# Filling a Greasy Groove Ringed with Acid: A Binder for the Colicin D Immunity Protein

The target is a colicin D immunity protein domain from Gammaproteobacteria; such proteins shield bacteria from the toxin colicin D. The chosen site poses a mixed chemical problem. Greasy side chains (Trp30, Phe31, Phe45, Leu57) lie among acids (Asp34, Asp54, Glu56, Glu68), with exposed backbone between them. A binder must cover the grease, answer the negative charge and satisfy the polar groups.

Target sequence: MVTPLIQLALDFNNGKMSAVDFADTYTDMWFSDDQTLGQNDDDTFEIASAIGGDCELFNPDDDRLSGELDETTLRKNVKEYLREITV

The starting binder is a helical minibinder of 91 residues. Its helices 1 and 2 supply the contacts.

Starting binder sequence: SEEEEEEEEEEEAKEIFKIMLTRIYKRMEENPDPDWRRRALEFLKFQLEYKFPPYRDSPEGQEFLAKLEAAIGDPDGWNEIIERIKEILEQ

Backbone model:
Amino acid sequence: MVTPLIQLALDFNNGKMSAVDFADTYTDMWFSDDQTLGQNDDDTFEIASAIGGDCELFNPDDDRLSGELDETTLRKNVKEYLREITV
Amino acid sequence: SEEEEEEEEEEEAKEIFKIMLTRIYKRMEENPDPDWRRRALEFLKFQLEYKFPPYRDSPEGQEFLAKLEAAIGDPDGWNEIIERIKEILEQ
């Protein structure tokens, strides 16, 4: 079963939203809801968590610290994480 | 050497984890809802467990993980985890 967080990541990977909107919505969903996040299996939960971590490290602006992600890197990482579920 | 590489990985992982920790800590200060705060601590626990293995496996990381688990399971642990977060961020 695809959880709401994974579905949001799929939509982002398909070009349906900006990186800023994705990162804000993703973390808001994680912290604002009591729903079970990626609980169908441990591998899916690990992927949802990895995406969440990248959203927290995402900085769209020029003052990005070493270790923070730009949009290109966030999109690349999410694509790679989602391959781990569909492969 | 393998030992030097492990120490570098631990330090790098900790520094990146501190970026995330700073952001989550600021949001916890802004949100007094205990359920939101518990979910934020759970998020940090999962990030430490899955995204930062070199720091997670260090003695400091293990100690911090234990404090996170204690605070998630018992609200009385909240003050201790918050003070520990502040200490880590000062480093």

Structures and outcomes alike are computed: interfaces are modelled, then scored to predict effects on binding, and nothing here is measured. Each round makes a pair of substitutions in the parent sequence, the best design so far, and a pair is kept only if it is predicted to improve binding.

## Helix 1 beside Glu56, Leu57 and Glu68

What happens when helix 1 takes Arg23→Lys and helix 2 takes Phe46→His? Predicted binding is essentially unchanged, so the parent sequence stays. Lys23 keeps Arg23's hydrogen bonds to the backbone of the target's Glu56 and Phe58 and its salt bridge with Glu68. His46 still packs against the target's Phe45. Conserved charge at 23 and an aromatic ring at 46 probably explain the tie.

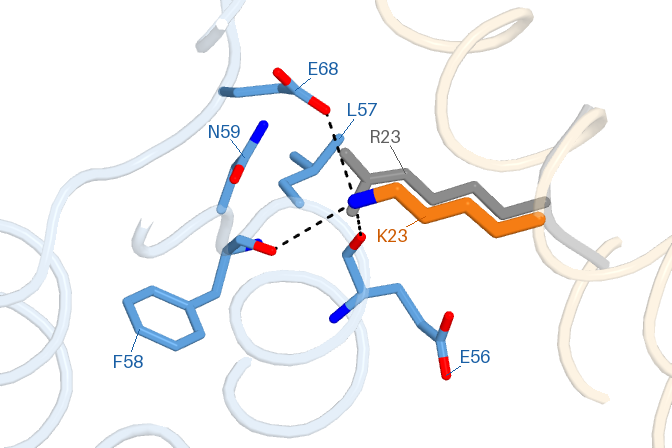
Arg23→Lys near the target's Glu56, Phe58 and Glu68, with the old side chain in gray, the new one in orange and target residues in blue. Each close-up shows one of several predicted models, with close polar atoms joined by dashes; the discussion ignores those that don't recur across predictions.

Can helix 1 carry a bigger side chain through Ile19→Phe, alongside Ala40→Glu on helix 2? The pair is predicted to impair binding severely, and is dropped. Ile19 nestles against the target's Leu57, Leu65 and Glu68; Phe19 keeps only Glu68. Nearby, Arg23 loses its salt bridge with Glu68. Residue 40 merely grazes Phe31 before and after. Phe may be too large for the space Ile fills, though Glu40 could share the blame.

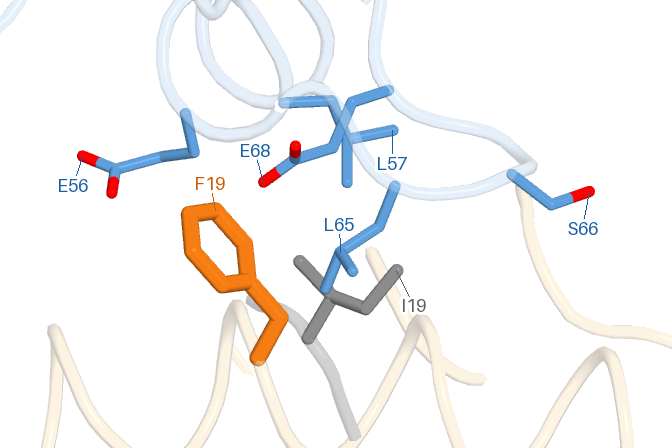
Ile19→Phe near the target's Leu57, Leu65 and Glu68.

Do the arginines of helix 1 have to be arginines, or will Arg23→His/Arg27→Lys serve? Binding is predicted to hold level, and the parent sequence stands. His23 keeps a hydrogen bond to the backbone of the target's Glu56 and forms another with Glu68, but loses Phe58. Lys27 gives up packing on Phe31 yet keeps the salt bridge with Glu56. Retaining that charge pairing is a likely reason for the small effect.

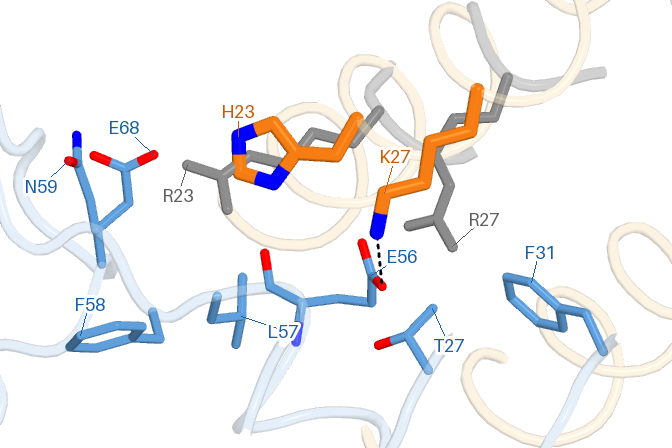
Arg23→His and Arg27→Lys near the target's Phe31, Glu56 and Glu68.

## Around Trp30 and Phe31

How much depends on side-chain bulk, if Arg27→Ala trims helix 1 and Phe43→Ile trims helix 2? This round is predicted to diminish binding, and neither substitution is kept. Ala27 makes no steady contact, so the packing on the target's Phe31 and the salt bridge with Glu56 disappear. Ile43 still touches Trp30 and Phe31 but leaves Gly52 and Glu56. Lost charge and lost aromatic surface are both plausible causes, and the pair cannot separate them.

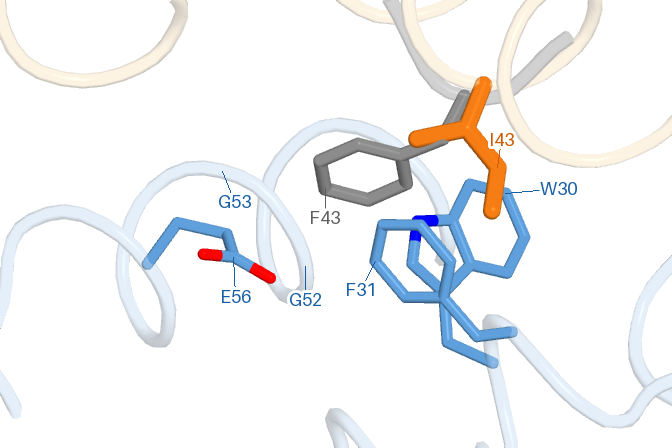
Phe43→Ile near the target's Trp30, Phe31, Gly52 and Glu56.

On helix 2, what do Trp36→Tyr and Gln47→Leu do together? They are predicted to impair binding, so the parent sequence remains. Tyr36 still packs on the target's Phe31. Leu47 trades a hydrogen bond to the backbone of Ser49 for packing on Gly53. A greasy side chain cannot replace that polar link, which may account for the loss.

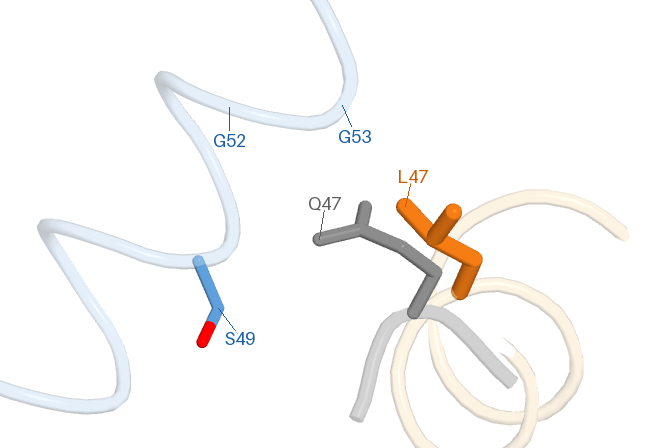
Gln47→Leu near the target's Ser49, Gly52 and Gly53.

Could helix 2 become less polar through Arg39→Tyr/Tyr50→Phe? Binding is predicted to suffer, and the pair is set aside. Arg39 bonds to the backbone of the target's Phe31, packs on Phe31 and Asp33, and pairs with Asp34; Tyr39 only skims Leu37. Phe50 loses Tyr50's packing on Glu46. Removing a positive charge beside acids is a reasonable suspect, but Phe50 may contribute.

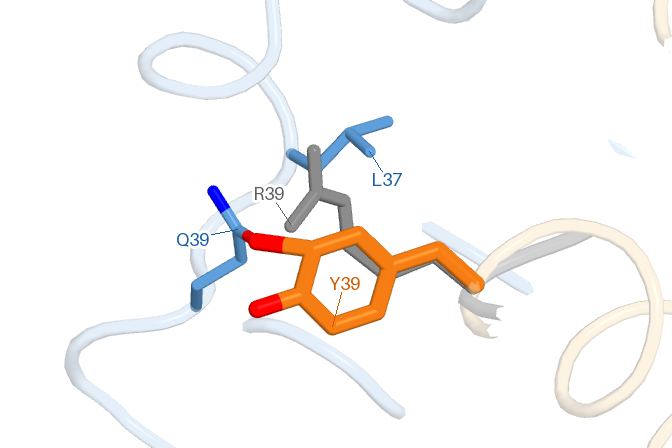
Arg39→Tyr near the target's Leu37 and Gln39, with the old binder laid onto the new pose.

## From Glu56 across to Ser49

What if Arg27→Ile removes a charge from helix 1 while Gln47→Lys adds one to helix 2? The pair is predicted to diminish binding greatly and goes no further. The model finds no placement it can trust, so the new contacts cannot be read. In the parent sequence, Arg27 pairs with the target's Glu56 and Gln47 bonds to the backbone of Ser49. Ile cannot form a salt bridge, which may be part of the problem.

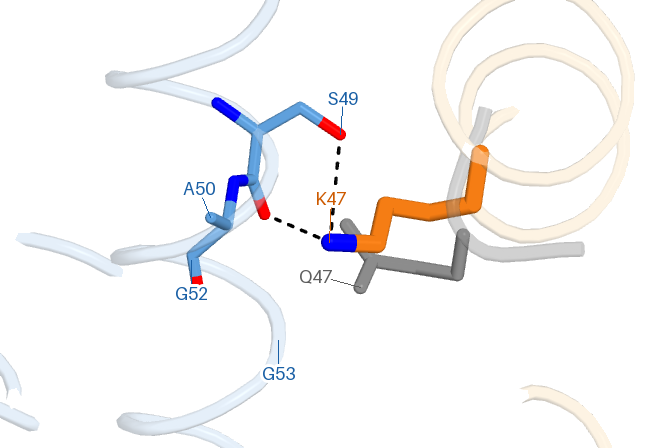
Gln47→Lys near the target's Ser49, Ala50, Gly52 and Gly53.

Would rings with polar atoms suit helix 2, as in Arg39→His/Phe43→Tyr? Binding is predicted to weaken, leaving the parent sequence in place. Tyr43 keeps the target's Trp30, Phe31 and Gly52 and adds hydrogen bonds to the backbone of Gly52 and Gly53, but it leaves Glu56. His39 just brushes Trp30 and Gln35, without Arg39's salt bridge to Asp34. The new bonds apparently do not repay what is lost.

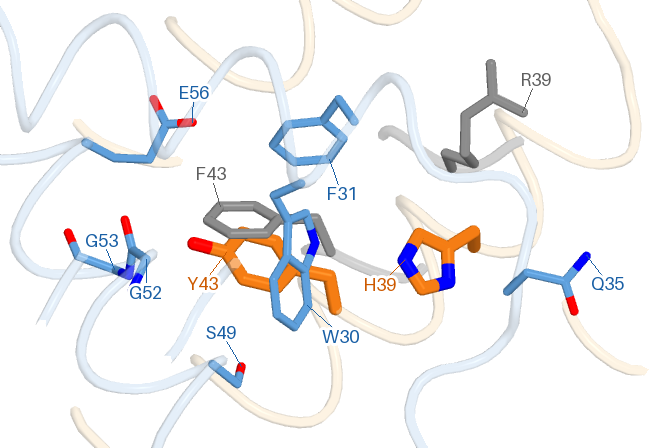
Phe43→Tyr and Arg39→His near the target's Trp30, Gln35, Gly52 and Glu56.

## Helix 1 and the start of helix 2

Can smaller, simpler side chains work in Met20→Leu on helix 1 and Arg38→Ala on helix 2? This pair is predicted to improve binding, and both substitutions enter the parent sequence. Leu20 keeps the target's Glu56 and Leu57 but leaves Gly53. Ala38 gives up a salt bridge with Asp34. Elsewhere, Phe43 now reaches Gly53 and Gln47 also bonds to the side chain of Ser49. These gains may help, though the contacts do not clearly explain the result.

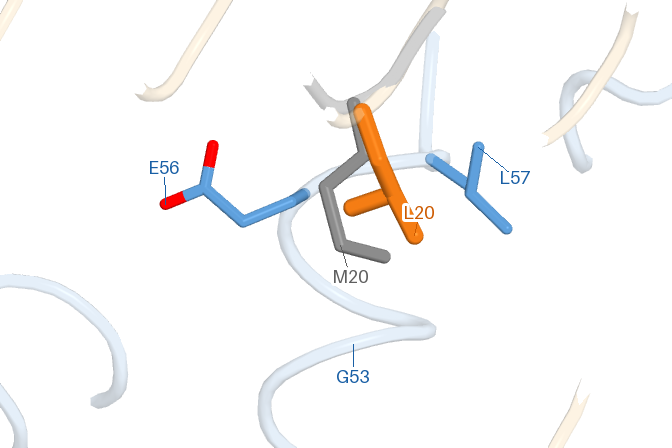
Met20→Leu near the target's Gly53, Glu56 and Leu57.

With that parent, what follows from Asp33→Asn in the binder's loop and Phe43→His on helix 2? The round is predicted to impair binding, and is not carried forward. Binder Asp33 sits near the target's own Asp33, and Asn33 eases that like-charge proximity. His43 gains hydrogen bonds with Ser49 and Glu56 but loses packing on Phe31 and Gly53. His is smaller and more polar than Phe, probably a poorer match for this greasy patch.

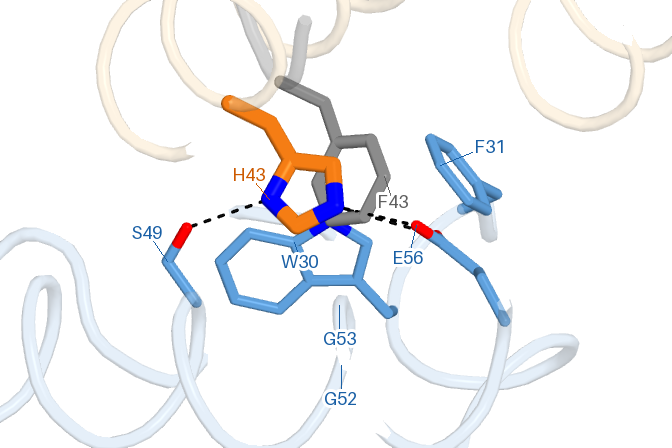
Phe43→His near the target's Trp30, Phe31, Ser49 and Glu56.

Do residues outside the contact surface matter, as tested on helix 2 by Asp35→Glu/Glu42→Leu? Binding is predicted to decline, so the parent sequence is unchanged. Neither original side chain steadily touches the target. Glu35 doesn't either, and Leu42 only grazes Phe45. Arg39 loses packing on the target's Gln35, but the contacts offer no firm explanation.

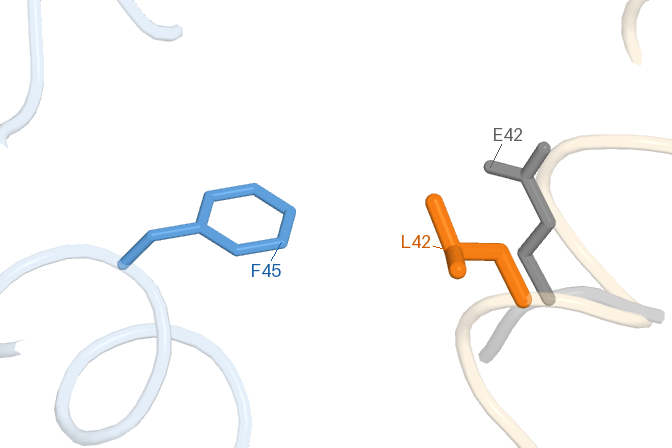
Glu42→Leu near the target's Phe45.

## From Leu57 and Gly67 to Ser49

Can helix 1 accept Ile16→Thr while helix 2 accepts Gln47→Asn? The prediction is a draw, and the parent sequence is retained. Thr16 still packs on the target's Leu57 and Gly67. Asn47 keeps the hydrogen bond to the backbone of Ser49 but not the one to its side chain. Preserved polarity at 47 is a likely reason so little changes.

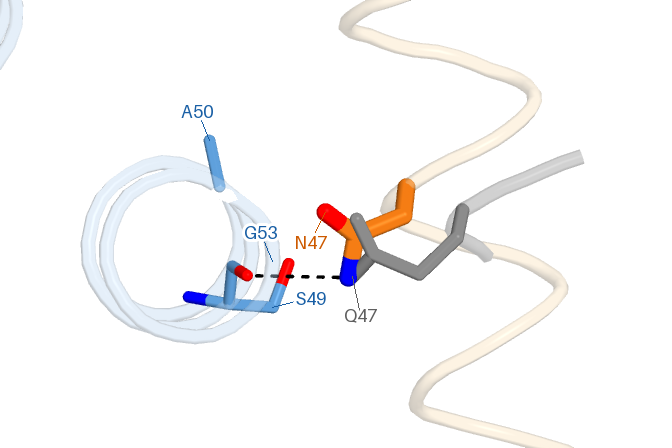
Gln47→Asn near the target's Ser49, Ala50 and Gly53.

What if Ile16→Thr is joined instead by Arg23→Lys, also on helix 1? Together they are predicted to boost binding, and both are adopted. Thr16 again keeps Leu57 and Gly67. Lys23 holds the backbone of the target's Glu56 but loses the backbone of Phe58 and the salt bridge with Glu68. Arg27 regains packing on Phe31, and Tyr50 now meets Tyr81. That added packing may outweigh the losses, but neither substitution can claim the credit alone.

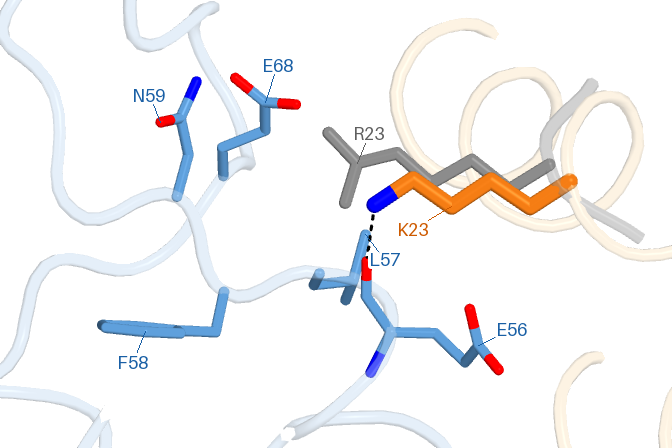
Arg23→Lys near the target's Glu56, Phe58 and Glu68.

Does more grease on helix 2 help, through Glu42→Leu/Gln47→Leu? The pair is predicted to diminish binding by a wide margin, and is rejected. Leu42 does pack on the target's Phe45. Leu47, however, exchanges its hydrogen bonds with Ser49 for packing on Gly53, and Arg39 loses Gln35. Unmet polar groups at Ser49 may be costly, though Leu42's share is unknown.

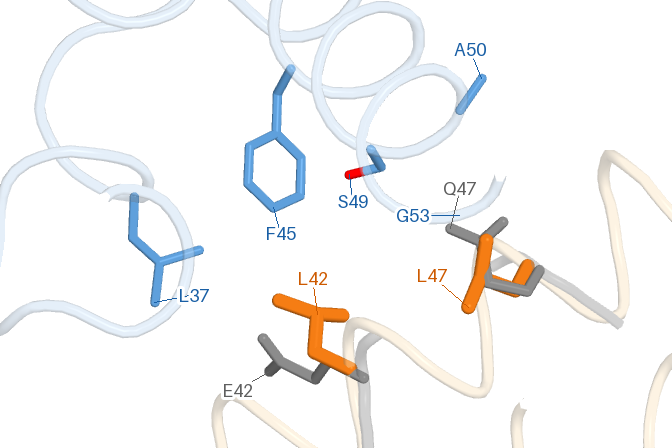
Gln47→Leu and Glu42→Leu near the target's Phe45, Ser49 and Gly53.

## The loop and the face toward Phe31

What can Asp33→Asn in the loop and Tyr55→Phe on helix 3 do from a distance? They are predicted to impair binding, and the parent sequence holds. None of these side chains, old or new, steadily touches the target. Phe43 leaves Glu56 for Ser49, and Arg39 loses packing on Gln35. Why such remote substitutions cause this is not evident from the contacts.

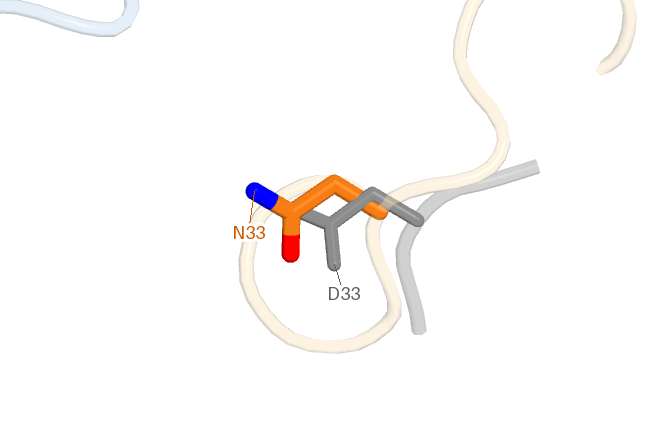
Asp33→Asn in the binder's loop, with no target residue close enough to be drawn.

How does helix 2 respond to Asp35→Glu/Trp36→Tyr? The pair is predicted to improve binding, and both substitutions join the parent sequence. Tyr36 still packs on the target's Phe31 but lacks Trp36's hydrogen bond to that residue's backbone. Glu35, like Asp35, makes no steady contact. Keeping an aromatic ring fits the retained packing, but the contacts leave the gain itself unexplained.

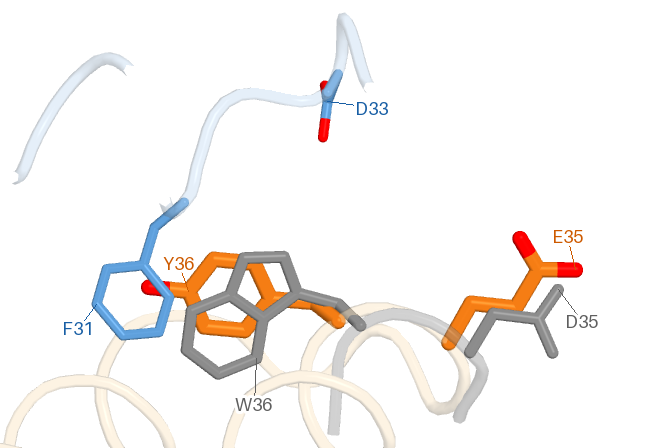
Trp36→Tyr and Asp35→Glu near the target's Phe31 and Asp33.

This parent sequence is the overall best, predicted to bind far better than the starting design. It carries Ile16→Thr, Met20→Leu, Arg23→Lys, Asp35→Glu, Trp36→Tyr and Arg38→Ala.

Final binder sequence: SEEEEEEEEEEEAKETFKILLTKIYKRMEENPDPEYRARALEFLKFQLEYKFPPYRDSPEGQEFLAKLEAAIGDPDGWNEIIERIKEILEQ

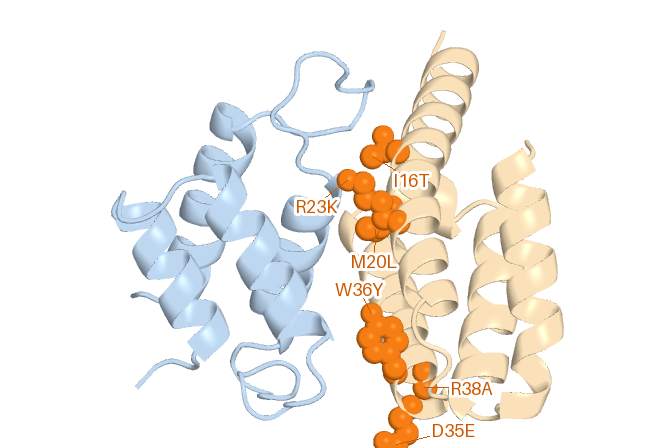
The whole final complex, with the target in pale blue, the binder in pale orange and the side chains that differ from the start as orange spheres.

## What this target wants from a binder

The predictions favor a greasy core with polar, mostly positive surroundings. At binder position 43, Phe covers the target's Trp30, Phe31 and Gly52; Ile, Tyr and His all appear in weaker pairs. Ile19 suits the Leu57 and Leu65 surface, where the one larger side chain tried fares badly. Position 36 keeps its packing on Phe31 as Trp or Tyr, but Tyr's effect depends on its partners.

Position 27 favors a positive charge facing Glu56: Lys is tolerated, while Ala and Ile occur in losing pairs. Position 23 is more forgiving, accepting Arg, Lys or His. Arg39 looks worth keeping, since Tyr and His both accompany losses. Yet not every charge is needed, as Arg38→Ala belongs to an improved pair.

At position 47, a short polar side chain that can bond to Ser49 is preferred. Gln serves, Asn seems tolerable, and Leu or Lys appears only in weakened designs. Position 16 accepts Thr against Leu57 and Gly67.

It seems wise to avoid extra bulk at 19, grease at 47 and, more tentatively, Leu at 42 or Asn at 33. Since every substitution was tested in a pair, these remain predicted preferences rather than isolated effects.